Researcher: The target is a universal stress protein from Pseudoclavibacter: MLRADRPASRRGGIVSVLVAYRRSSPAGRDALQLGARIANHIGTGLDIVSVSRFESAAAVALRGPEQGDEADPRTALHLAAELVKVDVPVHTHAVVDDSTASAILRTAHEVGASIIVLGTTSNGLFGRFSLGSVSNILLHSSDIPVALAPDTARDTPQDAPFGRVSVAIGDIGGNRTMFDTANLLAGADVPVRLLTLAAVSSGTDAERRTRTEAIARLDHLADLYRPERASTTTAQVEVAGRITKAIDQVFWEPDEIVLIGSARIAREHTTFIGSTATKLLRALTVPMIVVPRDDQVPETKAAKA

The starting design is a 78-residue minibinder: LEGMTVDEALEYLWRRMREAAAAHVKLEKIEFDIQRKYGGDAADPDVVNEMRAMHKEEKRLFKLYLKRLRERDRERAR

Computed backbone of the complex, before any changes:
């Protein structure tokens, strides 16, 4: 008698989570904690990449791995793998490249990562998320969703599940990549909240119209991208005179993860993901995923290159 | 919680938290349905207040869960 219990569900979402890890930085520990948590929650593997420059790799080769310092990516990766406390497959990647962001993105494509996880630092000037140059480059150039670990991630257990996925949706609406990412994280049972934040003066006809139009839009998107999941799909519209006040009106679950679209590309490196996402980065203590807008940036490459 | 192993307490707290979250989600859906039917500024104050109470309960349960989880992790690290 043959078994019929083949894992057909793998056709719909075999994924990997890629963590960019650096031992010399608390942000590396934040990224590892979040990456392990996401991999465990989804039920998939974890890839950990450590990138070193050619000069540093040459110095380690000359001295040998026994001298094991933070410049040796194999030592860093061994320690990182030992810090994974959940039962997920772990693969490590020691990469030499003078462009850290390029190495991370290339590795993500090689392993089939659906999410890249980066740390942020509390030493930044602008709140709980502080983005380094690697993060800024990836958020501008990545075609893979990028999760940002807050500085509290190092204190969050790797086996704590996510209890809600919020999807921040602007006036243009969501896109397939955002909902594919949300549905991957939510699986069958985790609630998804569609969330619109708007800056409109309170107590006006404009506020009333904004709320009604946004609710109708979110209802439509729920039907379109979450068919047959109405019982676990909600929508919320928060309106205030300023976006920061609208954000303050939102109740965030302690076990939540938030998706935001990368709707605009900053021209001067001071704003790469839009002002709303930046304000969320400063206000949130929960993880945030910046999702590229692939369905709005299809490209037909020229045949001559 | 009294008389439970650490693992049993964690399972109980997680289940209680998810029950509160499920109640919260149902209330959010009721609010959404009200707004769909009667307009985006429509609200039932009792639903809003109950939703906030459930959210507070969920947060309390999650904090307790994380506290017990850290205690377990410290014990296993020995």
């Amino acid at each position: 008698m043959l078994r019929a219990d083949r894992p057909a569900s793998r056709r719909g979402g075999i994924v990997s989570v890629l963590v960019a890890y650096r031992r010399s930085s608390p942000a590396g520990r934040d990224a590892l904690q979040l990456g392990a948590r996401i991999a465990n929650h989804i039920g998939t593997g974890l890839d950990i990449v450590s990138v070193s420059r050619f000069e540093s790799a040459a110095a380690v080769a000359l001295r040998g791995p026994e001298q094991g310092d933070e410049a040796d990516p194999r030592t860093a990766l061994h320690l990182a793998a030992e810090l994974v406390k959940v039962d997920v497959p772990v693969h490590t990647h020691a990469v030499v490249d003078d462009s850290t962001a390029s190495a991370i993105l290339r590795t993500a494509h090689e392993v089939g990562a659906s999410i890249i996880v980066l740390g942020t630092t509390s030493n930044g000037l602008f709140g709980r998320f502080s983005l380094g140059s690697v993060s800024n480059i990836l958020l501008h150039s990545s075609d893979i969703p990028v999760a940002l670990a807050p500085d509290t991630a190092r204190d969050t257990p790797q086996d704590a599940p996510f209890g809600r996925v919020s999807v921040a949706i602007g006036d243009i609406g969501g896109n397939r990549t955002m909902f594919d990412t949300a549905n991957l994280l939510a699986g069958a049972d985790v609630p998804v909240r569609l969330l619109t934040l708007a800056a409109v003066s309170s107590g006006t006809d404009a506020e009333r119209r904004t709320r009604t139009e946004a609710i109708a839009r979110l209802d439509h998107l729920a039907d379109l991208y979450r068919p047959e999941r109405a019982s676990t799909t909600t929508a919320q519209v928060e309106v205030a005179g300023r976006i920061t006040k609208a954000i303050d009106q939102v109740f965030w679950e302690p076990d939540e993860i938030v998706l935001i679209g990368s709707a605009r590309i900053a021209r001067e490196h001071t704003t790469f993901i839009g002002s709303t996402a930046t304000k969320l980065l400063r206000a949130l203590t929960v993880p945030m995923i910046v999702v590229p807008r692939d369905d709005q940036v299809p490209e037909t490459k020229a045949a001559k290159a | 919680l009294e008389g439970m192993t650490v693992d049993e307490a964690l399972e109980y707290l997680w289940r209680r938290m998810r029950e509160a979250a499920a109640a919260h989600v149902k209330l959010e859906k009721i609010e959404f349905d009200i707004q769909r039917k009667y307009g985006g500024d429509a609200a039932d104050p009792d639903v809003v207040n109950e939703m906030r109470a459930m959210h507070k309960e969920e947060k309390r349960l999650f904090k307790l869960y994380l506290k017990r989880l850290r205690e377990r992790d410290r014990e296993r690290a020995r």

How does it sit?

Modeller: All structures and binding outcomes here are computer predictions, not measurements. On binder helix 1, Phe32 lies against target Ile215, Asp219 and Ala235, while Arg18, Glu28 and Arg36 form salt bridges with target Asp255, Arg164 and Asp219, respectively. The binder's loop meets target Arg208 and Thr212, and His55 on its second helix rests on target Phe251.

Researcher: With that as the baseline, what does R72N in helix 2 do?

Modeller: Predicted affinity falls. Binder Arg72 has no stable target contact, so the contacts don't explain why this candidate cannot be placed reliably.

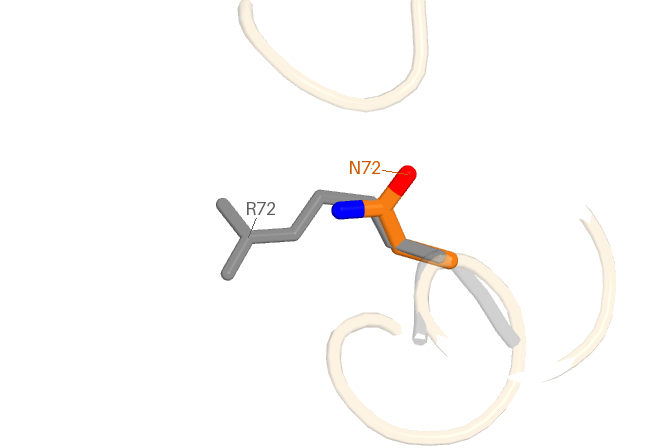
R72N is overlaid on the new pose, old side chain gray and new orange, with no target residue (otherwise blue) near enough to draw. In every panel, a dashed line is a polar contact in that particular model; a bond that most other predictions lack is treated as absent in the text.

Researcher: What about V25R in helix 1 with R68Y in helix 2?

Modeller: Predicted affinity rises sharply, making this the baseline. Like valine, binder Arg25 touches target Pro191, but it adds a salt bridge to Glu253 and a hydrogen bond to the Gly163 backbone, despite the target's nearby Arg164. Binder position 68 has no steady contact either way. The pose shifts, bringing binder Ala21 onto target Phe251 and Glu253. Arginine's reach and charge probably help, though neither mutation is isolated.

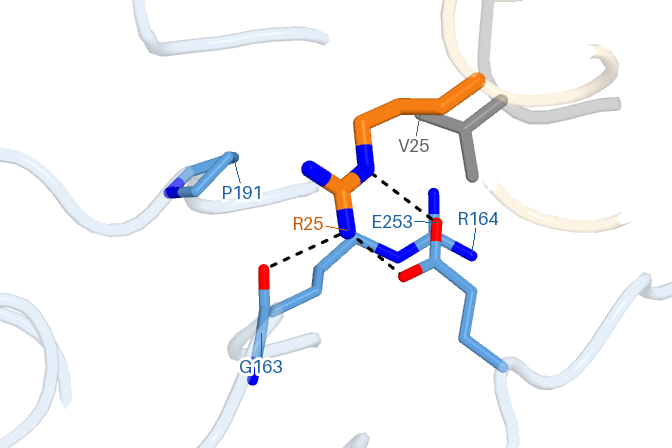
V25R is overlaid on the new pose beside target Gly163, Arg164, Pro191 and Glu253.

Researcher: And K29E in helix 1 with R76H in helix 2?

Modeller: Predicted affinity is much lower. Binder position 29 still touches target Thr234, but position 76 loses a faint contact with target Asp155, and binder His55 leaves target Gln249 and Val250. Both mutations remove positive charge, which may suit this acid-rich site poorly.

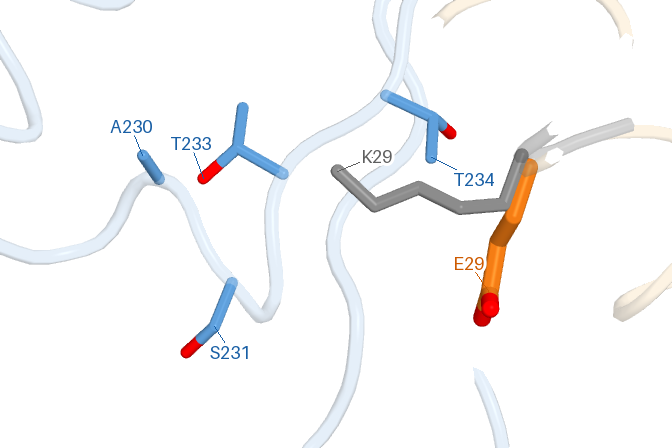
K29E is shown with target Ala230, Ser231, Thr233 and Thr234.

Researcher: How does E28N in helix 1 fare with R72K?

Modeller: The pair is predicted to be strongly deleterious. In this baseline, binder Glu28 bridges to target Arg164 and Arg193, and binder Arg72 to target Asp155. Neutral asparagine and shorter lysine only graze the target, so lost charge pairing at either site could be responsible.

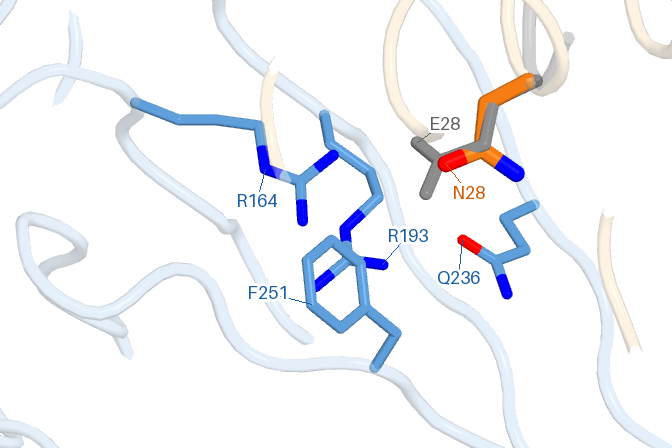
E28N appears with target Arg164, Arg193, Gln236 and Phe251.

Researcher: What of M17E in helix 1 with D41W in the loop?

Modeller: Predicted affinity falls steeply, and the candidate has no dependable pose. In the baseline, binder Met17 brushes target Pro254 and binder Asp41 lies against target Arg208. A charge beside proline, or a bulky ring replacing an acid beside arginine, may be unfavorable.

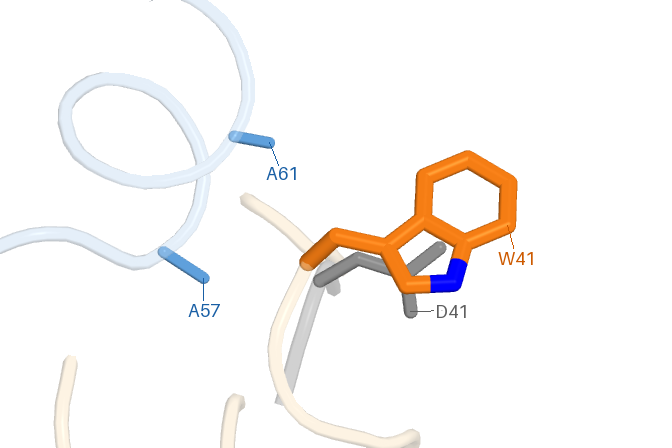
D41W is overlaid on the new pose near target Ala57 and Ala61.

Researcher: And D73R alone, late in helix 2?

Modeller: Predicted affinity is higher, and the mutation joins the baseline. Binder Asp73 has no lasting partner, whereas Arg73 forms salt bridges with target Asp151 and Asp155, hydrogen bonds to the Asp151 backbone, and lies against target Phe126 and Arg154. Matching those acids apparently outweighs both Arg154's like charge and the loss of binder Arg72's bridge to Asp155.

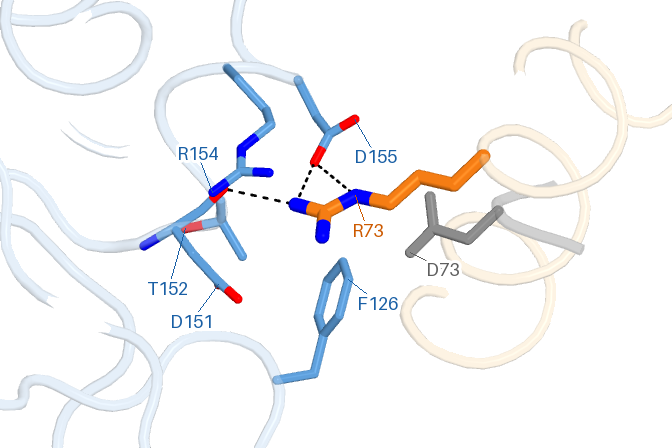
D73R is shown with target Phe126, Asp151, Thr152, Arg154 and Asp155.

Researcher: What does R70K do on the same helix?

Modeller: It is predicted to be neutral, so the baseline stands. Either side chain rests on target Phe126, suggesting that lysine's long stem can substitute for arginine's.

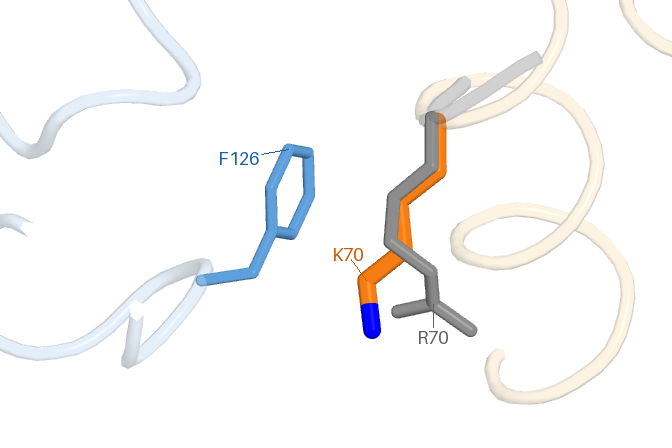
R70K appears beside target Phe126.

Researcher: How about H55D with E58M, both in helix 2?

Modeller: Predicted affinity is about the same, and neither is kept. Binder Asp55 still touches target Phe251 but lacks histidine's backbone hydrogen bonds to Gln249 and Val250. Binder Met58 retains Phe251 and adds target Pro254. The changes may offset each other, or both may matter little.

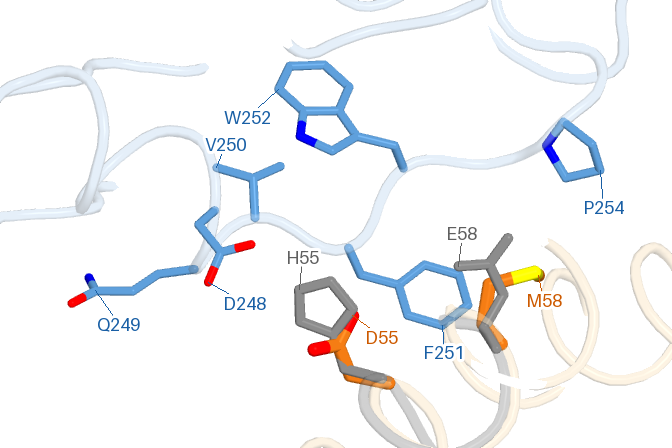
H55D and E58M are shown with target Gln249, Val250, Phe251 and Pro254.

Researcher: And R18H with F32R, both in helix 1?

Modeller: Predicted affinity is lower. Binder His18 replaces the salt bridge to target Asp255 with a hydrogen bond and packing. Binder Phe32 lies on target Asp219, Thr234 and Ala235, but Arg32 only skims the latter two. Lost charge pairing and lost aromatic packing are both plausible causes.

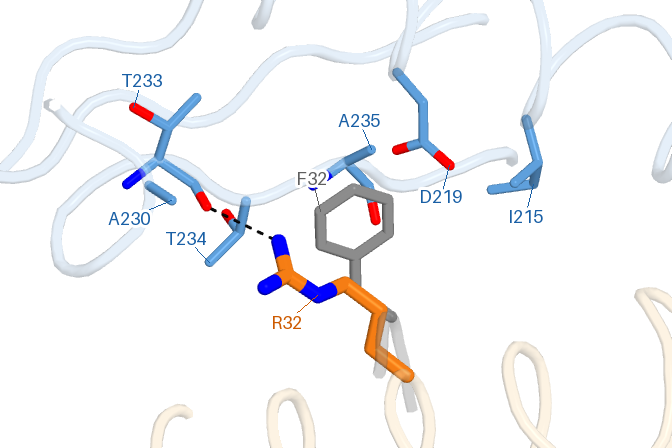
F32R appears with target Ile215, Asp219, Thr234 and Ala235.

Researcher: What happens with F32K plus L69A in helix 2?

Modeller: Predicted affinity falls a long way, leaving the pose uncertain. The binder gives up the Phe32 ring and the leucine that touches target Phe126 and Asp155, probably weakening packing at separate parts of the interface.

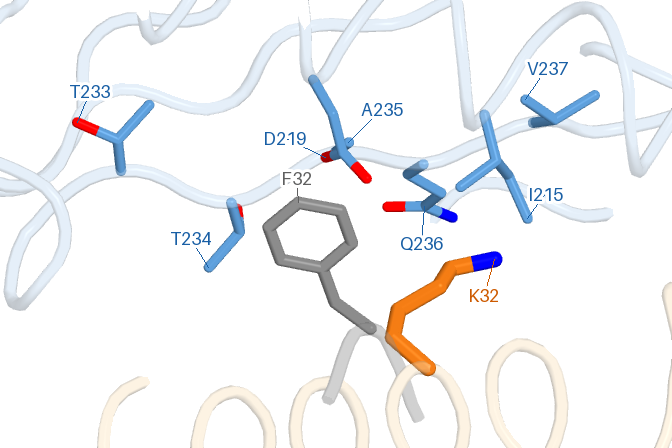
F32K is shown with target Ile215, Asp219, Thr234 and Ala235.

Researcher: And R25E with G40K in the loop?

Modeller: This candidate's predicted affinity is far lower, with no trustworthy placement. An acid at binder position 25 could repel target Glu253, arginine's partner. Lysine also adds bulk where binder Gly40 grazes target Arg211, Thr212 and Ile215, so either mutation could contribute.

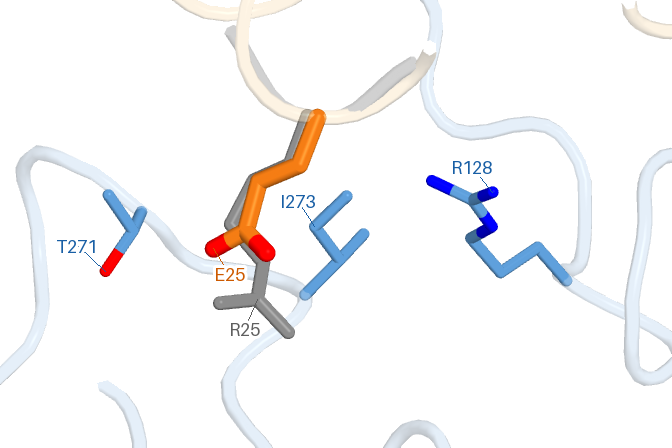
R25E is overlaid on the new pose near target Arg128, Thr271 and Ile273.

Researcher: How does A21L in helix 1 do with G40H?

Modeller: Together they are predicted to be highly deleterious, and the pose is again unresolved. Binder Ala21 sits against target Phe251 and Glu253, where leucine may not fit. Alternatively, the binder's loop may need glycine's backbone freedom.

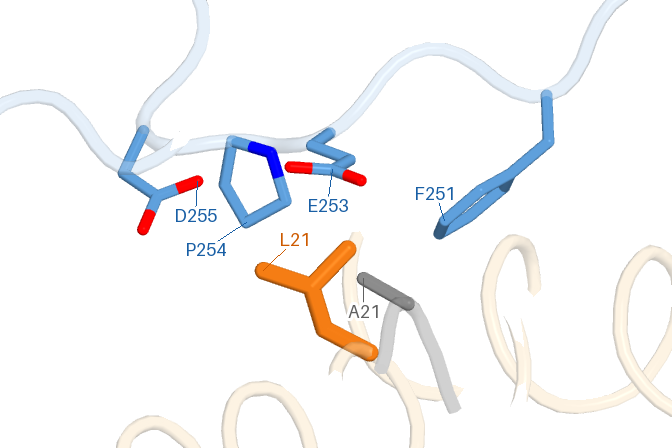
A21L appears with target Phe251, Glu253, Pro254 and Asp255.

Researcher: What about A20V in helix 1 with M54L in helix 2?

Modeller: Predicted affinity rises, and both enter the baseline. Binder Val20 packs against target Phe251, which alanine hardly reaches, while position 54 stays in marginal contact with that ring. Fuller hydrophobic packing is a likely reason, though the gain belongs to the pair.

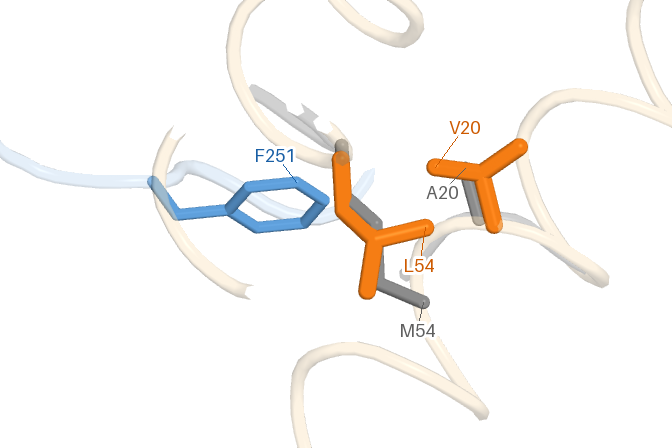
A20V and M54L are shown with target Phe251.

Researcher: And H24Y in helix 1 with F32K?

Modeller: Predicted affinity is much lower. Binder position 24 keeps its contact with target Phe251. Binder Lys32 hydrogen bonds to the backbone of target Ala235 but loses phenylalanine's broad packing, and binder Lys29 and Gln35 lose contacts too. Predicted affinity falls in each candidate replacing Phe32, which implicates the ring without isolating it.

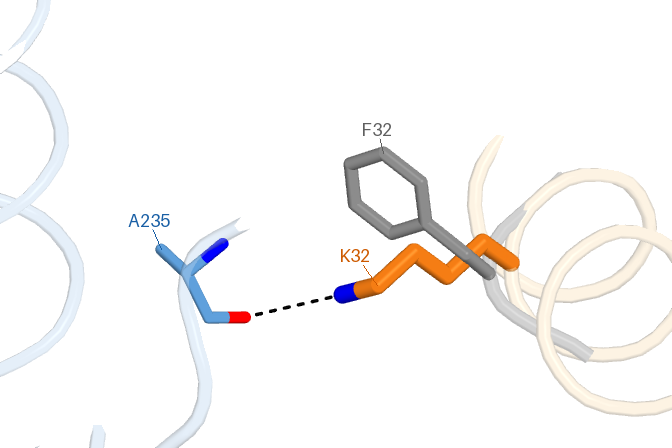
F32K is overlaid on the new pose beside target Ala235.

Researcher: What does E58F do alone?

Modeller: Predicted affinity hardly moves, so the baseline stays. Binder Phe58 keeps target Phe251 and adds Pro254, but binder Met17 loses Pro254, and binder Phe32 and His55 also give up contacts. The ring seems to redistribute packing without a net gain.

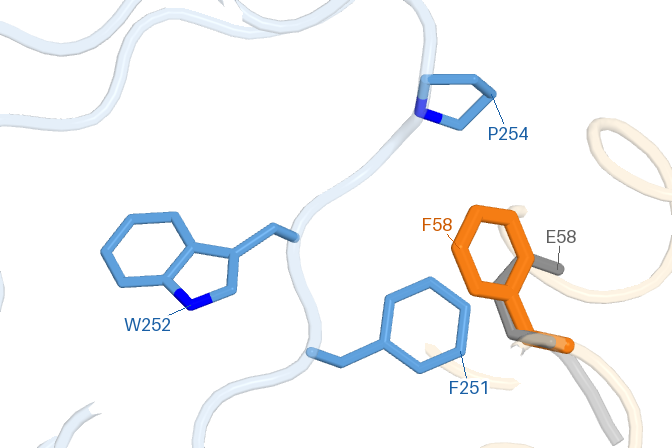
E58F appears with target Phe251, Trp252 and Pro254.

Researcher: And E28T with E58T?

Modeller: The pair is predicted to be neutral and is not carried forward. Binder Thr28 trades the salt bridges to target Arg164 and Arg193 for packing against Gln236, while binder Thr58 still touches target Phe251. Those bridges look dispensable here, so their loss alone may not explain the E28N and R72K result.

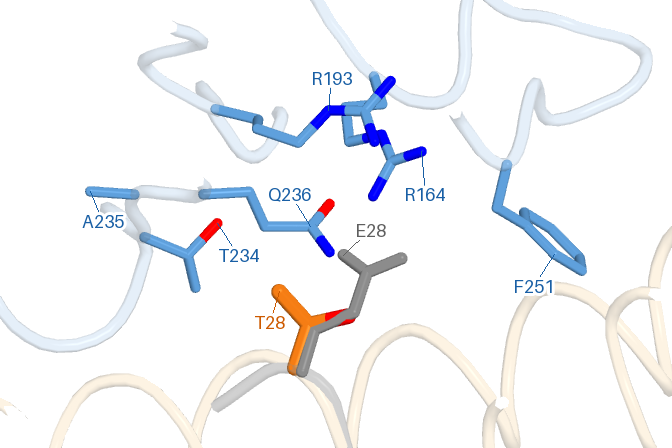
E28T is shown with target Arg164, Arg193, Gln236 and Phe251.

Researcher: How about K29Y with E58R?

Modeller: Predicted affinity is essentially unchanged, and the baseline holds. Binder Tyr29 extends lysine's contact with target Thr234 to Thr232 and Thr233. Binder Arg58 stays on target Phe251, while binder Lys59 loses a hydrogen bond to the target's Asp248 backbone. Broader contact need not mean higher predicted affinity.

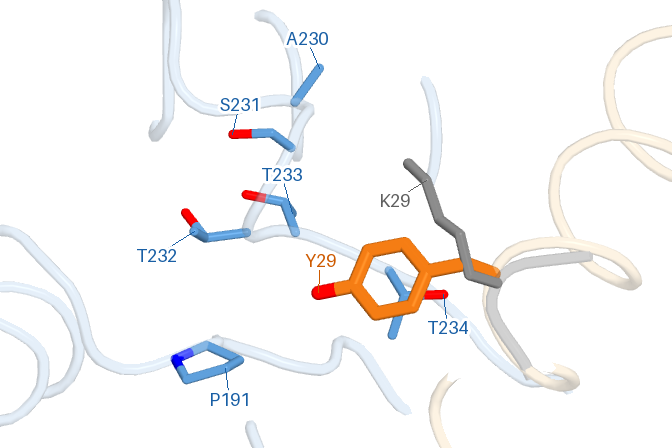
K29Y appears with target Pro191, Thr232, Thr233 and Thr234.

Researcher: Which candidate ranks highest overall?

Modeller: The one carrying A20V, V25R, M54L, R68Y and D73R, with a confidently modelled interface and far higher predicted affinity than the start: LEGMTVDEALEYLWRRMREVAAAHRKLEKIEFDIQRKYGGDAADPDVVNEMRALHKEEKRLFKLYLKYLRERRRERAR

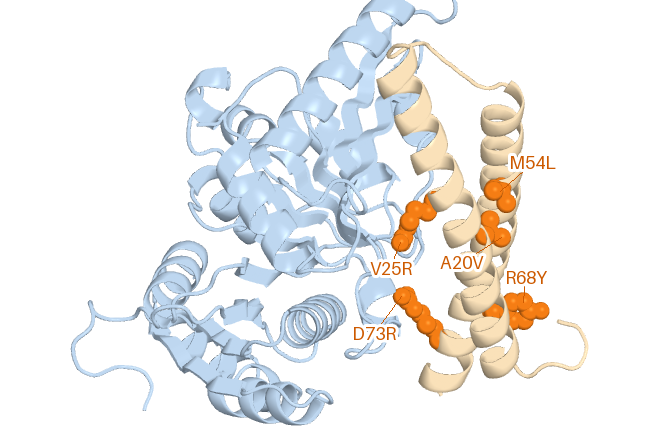
The final complex shows the target in pale blue and the binder in pale orange, with side chains that differ from the start as orange spheres.

Researcher: What does this target want from a binder?

Modeller: The predictions favor arginines facing the target's acids: binder Arg25 at Glu253, and binder Arg73 at Asp151 and Asp155, though only Arg73's benefit is isolated. They also favor an aromatic ring at binder position 32 against target Ile215, Asp219, Thr234 and Ala235, and compact hydrophobic residues, binder Val20 and Ala21, against target Phe251. Binder Arg18's bridge to target Asp255 looks worth keeping.

Binder position 58 accepts varied chemistry, and positions 28, 29 and 55 tolerate certain replacements. On the evidence of paired mutations, the predictions favor a binder that avoids positive charge at 32, acids at 17, 25 and 29, and added bulk at 21 or at loop positions 40 and 41.